Biochemist: The target is a cytosolic protein from Sporolactobacillaceae, possibly just one domain of it.

Target sequence: MGMMSKLSAFFNSHVETSERNEDETLRTHYYKTTKDKLMDGIQSLIASEERFSLLDASKERGEISVNVVRGKKGFLVITVVNVRPFKTSVDISFTVEKGMNLGYGQKMIRQFYQRLDKEYTFVGVGINEQ

Starting minibinder: MSLRDKLEKRLLEAYKEVYPEAENEPILSIVFFKLEGNVVKVKVRAISEDDDNVVTVRALYPDEESVDIDEVVDLLKKALRKEQ

Structural biologist: All structures here, and all verdicts on whether binding rises, falls or holds, are computed rather than measured.

Biochemist: The first mutant changes the binder's Arg58 to Tyr and Glu65 to Asp. What do the originals touch?

Structural biologist: Arg58, on strand 3, forms a salt bridge with target Glu16, while Glu65, in a loop, has no stable partner. The mutant comes out behind in the prediction. Neither new residue engages the target, so the missing charge pair probably matters.

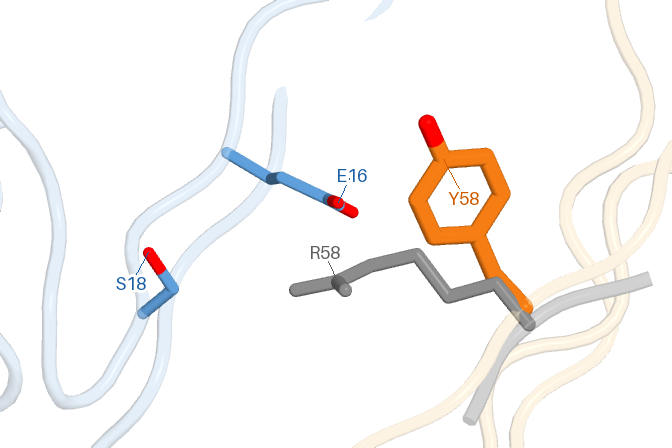
Arg58 to Tyr near target Glu16 and Ser18, with the old side chain gray, the new orange and target residues blue. Dashes in these pictures mark polar contacts in a single prediction; the text follows the consensus of the predictions, so the two can differ.

Biochemist: What about Arg58 to Phe with Lys41 to Met? Lys41, on strand 2, lies against target His14 and also pairs with Glu16.

Structural biologist: A large predicted loss. Met41 meets target Phe10 and His14, and Phe58 meets Phe11, but greasy contacts apparently cannot make up for the salt bridges to Glu16.

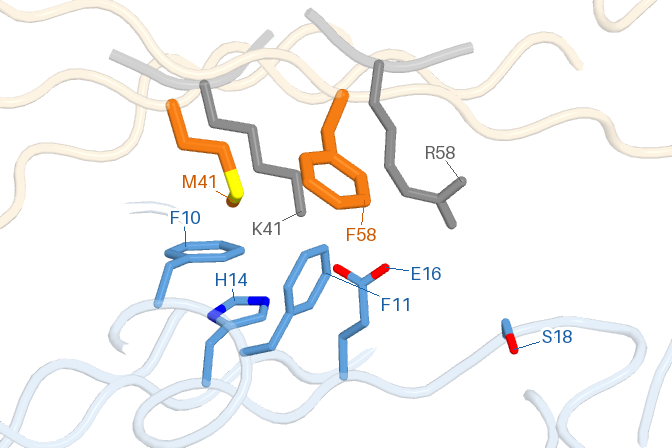
Lys41 to Met and Arg58 to Phe, with target Phe10, Phe11, His14 and Glu16.

Biochemist: And Ser48 to Asp with Asp51 to Glu? Both loop residues hydrogen-bond through their backbones to target Arg84.

Structural biologist: This one falls behind in the prediction. Glu51 gains salt bridges to target Arg84 and Lys87, but the backbone bonds disappear, suggesting that the loop's fit outweighs added charge.

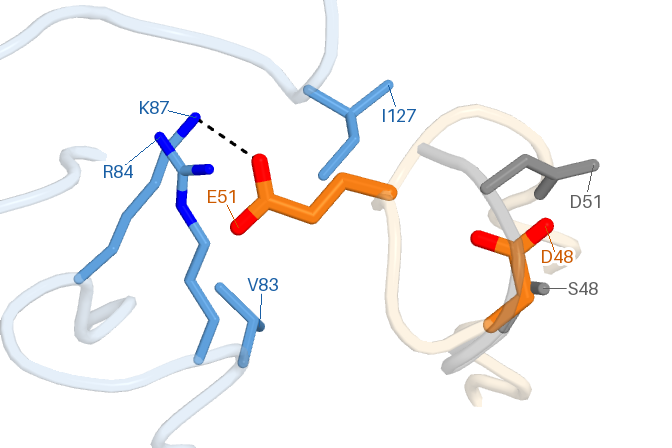
Ser48 to Asp and Asp51 to Glu near target Arg84 and Lys87, the old binder overlaid on the new pose.

Biochemist: Arg45, on strand 2, pairs with target Glu19 and Asp91 and hydrogen-bonds to Tyr30 and Ser89. Suppose we change Arg45 to Ser?

Structural biologist: The predicted loss is large, with no reliable placement of the binder. Serine is presumably too short to span that network, and it lacks the charge.

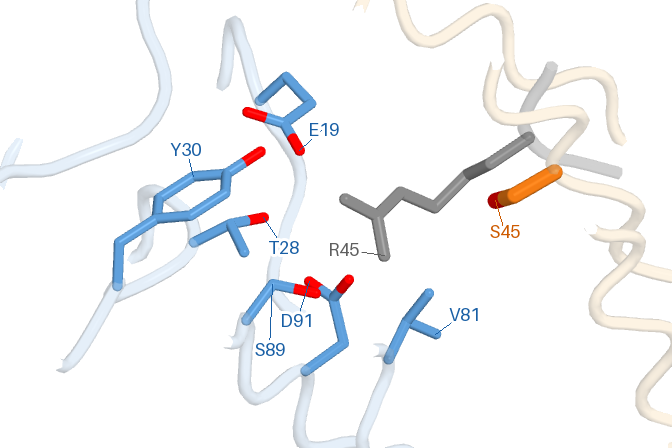
Arg45 to Ser, with target Glu19, Tyr30, Ser89 and Asp91.

Biochemist: Next come Lys43 to Ser and Val54 to Ser.

Structural biologist: Lys43, on strand 2, pairs with target Glu16 and hydrogen-bonds to Thr17's backbone. Val54, on strand 3, rests against target Glu19 and Ile127. The mutant lands far behind in the prediction, its docking uncertain. Losing lysine's reach and charge could explain that, though the replacements aren't separated.

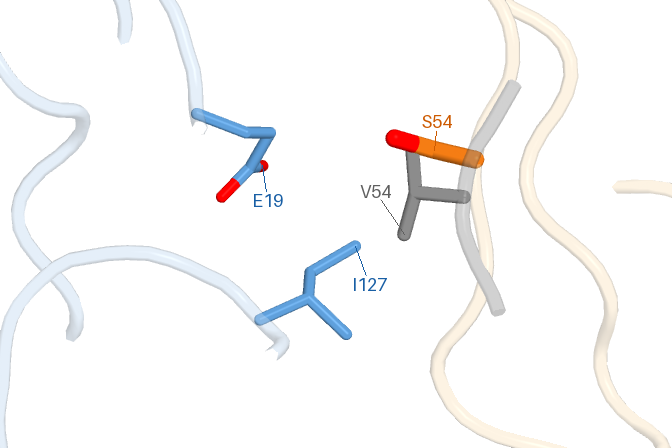
Val54 to Ser beside target Glu19 and Ile127.

Biochemist: How about Phe33 to Ile and Glu36 to Pro, on strand 1?

Structural biologist: Phe33 covers target His14, Val77 and Ser93, and Glu36 grazes Glu97. The pair comes out ahead in the prediction and becomes the working design. Ile33 keeps only His14, while Pro36 settles against target Thr95. Removing an acid near Glu97 or stiffening the backbone may help, but neither replacement can be credited alone.

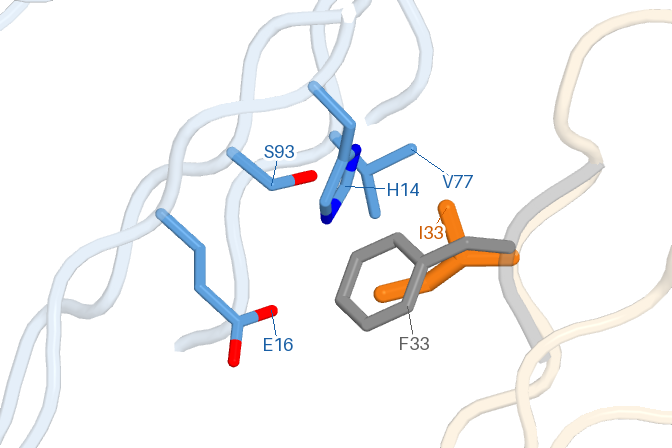
Phe33 to Ile, with target His14, Val77 and Ser93.

Biochemist: Then Pro36 to His, at that Thr95 contact, plus Glu83 to Ile on helix 2, where the glutamate brushes target Arg20?

Structural biologist: That gives a predicted loss. His36 hydrogen-bonds to the backbone of target Glu97 and Ile83 meets Gln130, but the binder's Lys43 loses its bond to Thr17, perhaps reflecting a shifted fit.

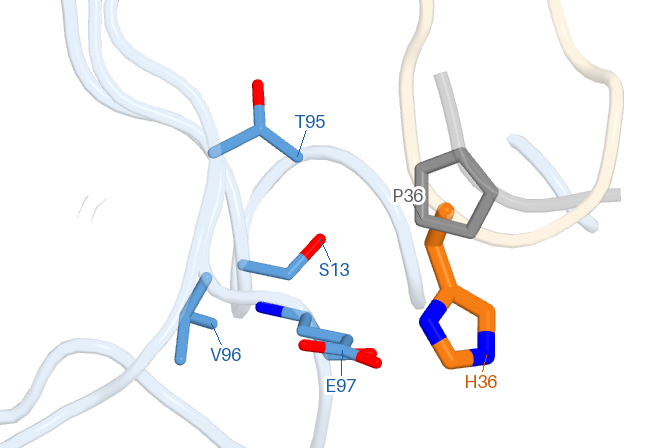
Pro36 to His near target Thr95 and Glu97.

Biochemist: What does Val54 to Asp do, where valine leans on target Ile127?

Structural biologist: The prediction is essentially unchanged, and the working design keeps valine. Asp54 still touches Ile127, despite sitting near the like-charged Glu19, so this position seems tolerant.

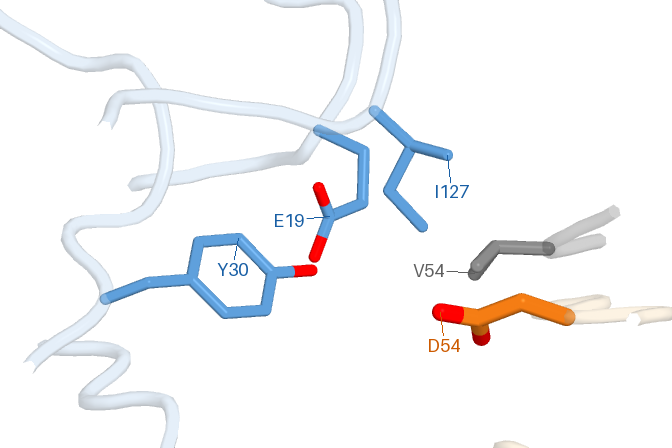
Val54 to Asp, with target Glu19, Tyr30 and Ile127.

Biochemist: And Val54 to Gln with Arg45 to Ser, altering both the Ile127 contact and the network around target Asp91?

Structural biologist: Far behind in the prediction, with no dependable binding arrangement. Ser45 does that alone, and glutamine offers no rescue.

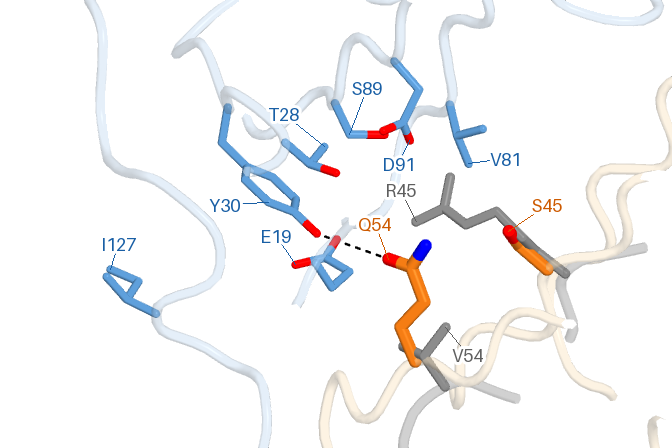
Arg45 to Ser and Val54 to Gln, with target Glu19, Asp91 and Ile127.

Biochemist: Ile27, on strand 1, nestles against target Val83. How does Ile27 to Gln fare?

Structural biologist: It brings a predicted loss. Gln27 hydrogen-bonds to the backbone of target Asn82, apparently a poor trade for nonpolar packing.

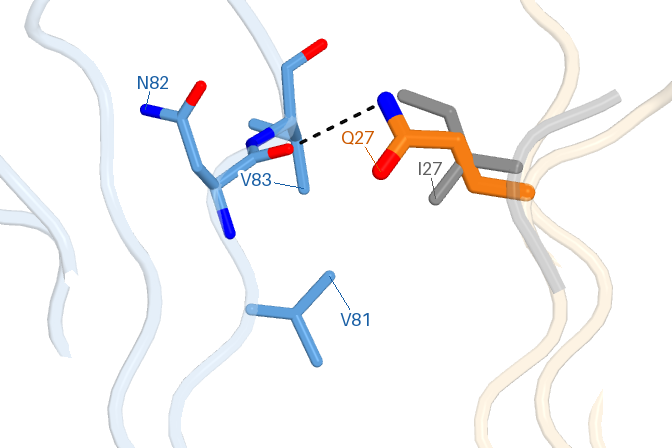
Ile27 to Gln beside target Asn82 and Val83.

Biochemist: Now Asp52 to Ser and Arg58 to Gln. The loop's Asp52 pairs with target Arg84, and Arg58 with Glu16.

Structural biologist: The predicted loss is large. Ser52 finds no lasting partner and Gln58 only skims Glu16. The binder's Asp51 picks up salt bridges to Arg84 and Lys87, but the loop's backbone bonds go, so the substitute pairing seems inadequate.

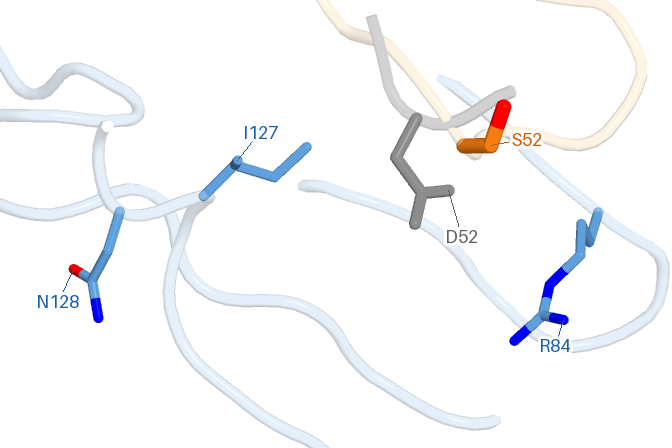
Asp52 to Ser, with target Arg84, Ile127 and Asn128.

Biochemist: What of Ile27 to Thr and Ile33 to Ser, which face target Val83 and His14 respectively?

Structural biologist: They come out far behind in the prediction, and the binder's position becomes uncertain. Smaller, polar side chains likely weaken packing along strand 1.

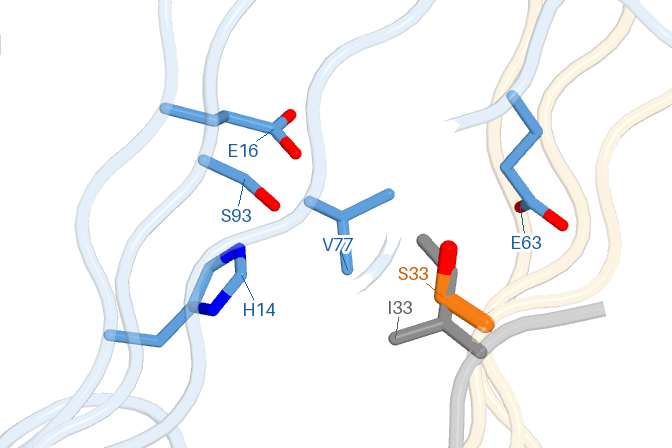
Ile33 to Ser near target His14, Val77 and Ser93.

Biochemist: Take Asp52 to Val with Arg58 to Phe, again at the salt bridges to target Arg84 and Glu16.

Structural biologist: Here the predicted loss is large. Val52 reaches target Ile127, and Phe58 holds on to nothing. Polar and greasy substitutes both fall short, which suggests the charges matter.

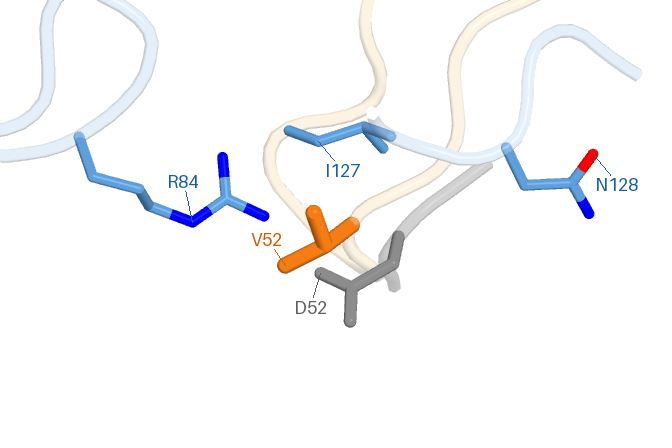
Asp52 to Val, with target Arg84 and Ile127.

Biochemist: And Val31 to Ile, where strand 1 sits against target Thr79?

Structural biologist: It ends up behind in the prediction. Ile31 touches the same threonine, so the contacts don't explain why.

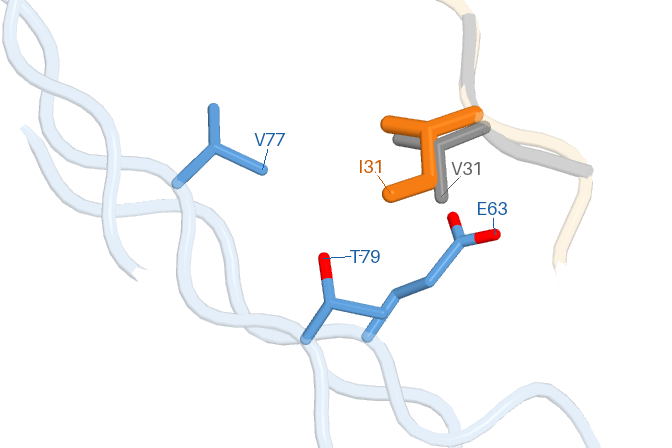
Val31 to Ile beside target Thr79.

Biochemist: How about Lys41 to Ile and Arg45 to Asn? Lys41 pairs with target Glu16, and Arg45 with Glu19 and Asp91.

Structural biologist: The mutant trails far behind in the prediction. Ile41 lies against target Phe10 and His14, while Asn45 scarcely reaches Asp91. Leaving those acids without these partners is the likely cost.

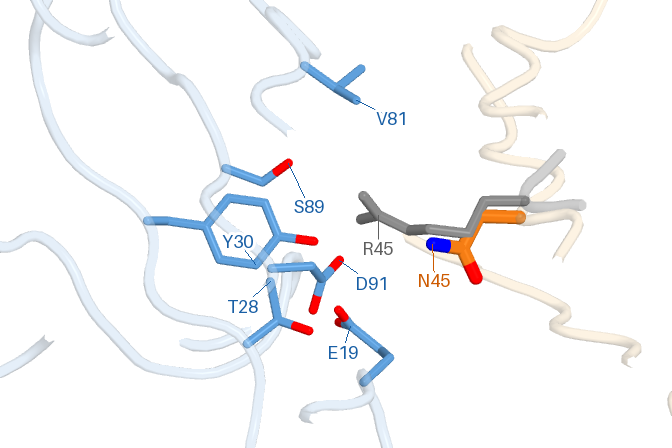
Arg45 to Asn, with target Glu19, Tyr30, Ser89 and Asp91.

Biochemist: Leu35, on strand 1, contacts target His14 and Thr95. What happens with Leu35 to Tyr?

Structural biologist: A large predicted loss follows. Tyr35 adds target Phe10, Phe75 and a hydrogen bond to Ser93, yet the binder's Lys43 loses its bond to Thr17. The bulky ring may push the binder out of position.

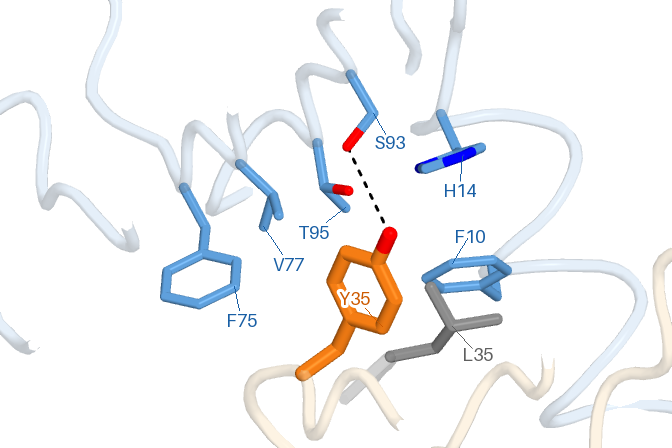
Leu35 to Tyr among target Phe10, His14, Phe75, Ser93 and Thr95.

Biochemist: What about Arg4 to Glu with Lys43 to Asn?

Structural biologist: Arg4, on helix 1, lies against target Arg61 despite their like charges and pairs with Glu63. Lys43 holds Glu16 and Thr17. The mutant comes out far behind in the prediction, without a trustworthy placement. Both replacements remove a positive charge facing an acid, so either could be responsible.

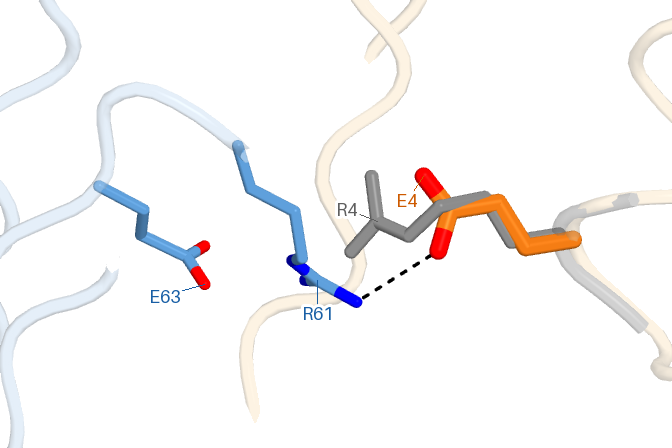
Arg4 to Glu near target Arg61 and Glu63.

Biochemist: And Lys34 to Pro? That strand 1 lysine only grazes target Phe75 and Thr95.

Structural biologist: It yields a predicted gain and joins the working design. Pro34 merely brushes target Val77 and Thr95, so contacts offer little explanation. Proline may hold the backbone in a suitable shape.

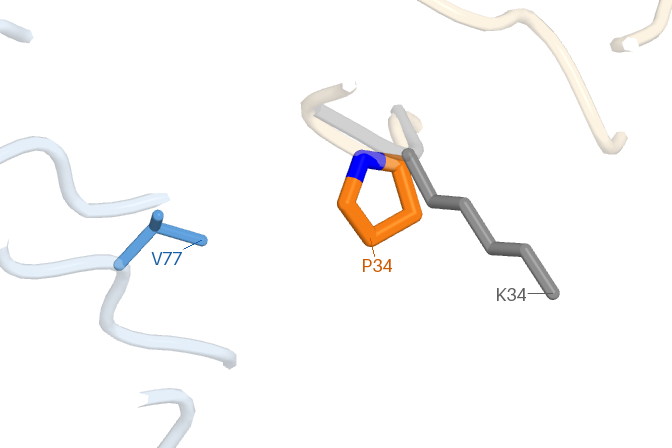
Lys34 to Pro near target Val77.

Biochemist: Then Ala59 to Glu and Tyr61 to Arg, on strand 3, where neither original has a regular target partner?

Structural biologist: They come out behind in the prediction. The new residues have no partners either, but the binder's Ser48 and Asp51 lose their backbone bonds to target Arg84, hinting at an indirect effect.

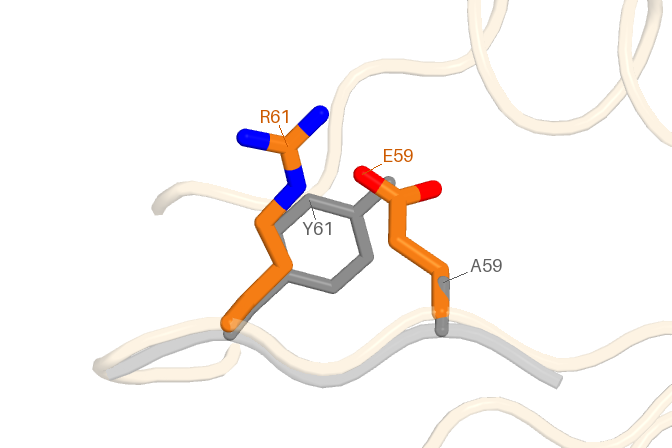
Ala59 to Glu and Tyr61 to Arg, with no target residue close enough to draw.

Biochemist: Which design is best overall?

Structural biologist: The one carrying Phe33 to Ile, Lys34 to Pro and Glu36 to Pro. It comes out far ahead of the start in the prediction, with a confidently modelled interface.

Final sequence: MSLRDKLEKRLLEAYKEVYPEAENEPILSIVFIPLPGNVVKVKVRAISEDDDNVVTVRALYPDEESVDIDEVVDLLKKALRKEQ

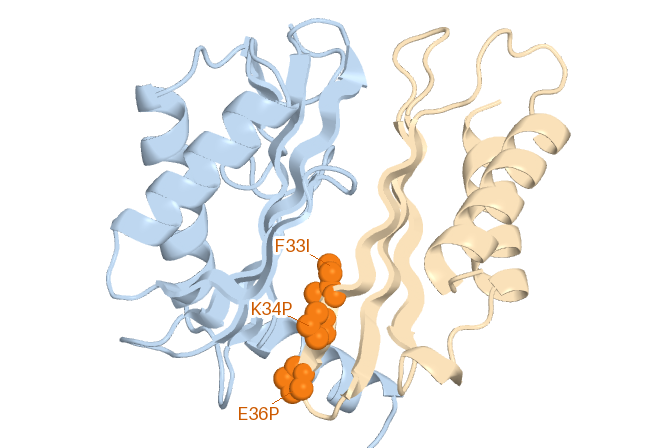
The final complex, target pale blue and binder pale orange, with changed side chains as orange spheres.

Biochemist: So what does this target want from a binder?

Structural biologist: The predictions favor long, positive side chains facing its acids: Arg45 for target Glu19 and Asp91, the clearest case, and Lys41, Lys43 and Arg58 around Glu16. They also favor an acidic Asp52 and an undisturbed loop backbone at binder positions 48 and 51, all holding target Arg84.

Along strand 1, they favor modest nonpolar residues: Ile27 against target Val83, Val31 against Thr79 and Leu35 against Phe10 and His14, alongside Ile33 and prolines at 34 and 36. Position 54 tolerates aspartate. They disfavor trading salt bridges for greasy contacts, making position 27 polar, and adding bulk at 31 or 35, even when that brings more contacts.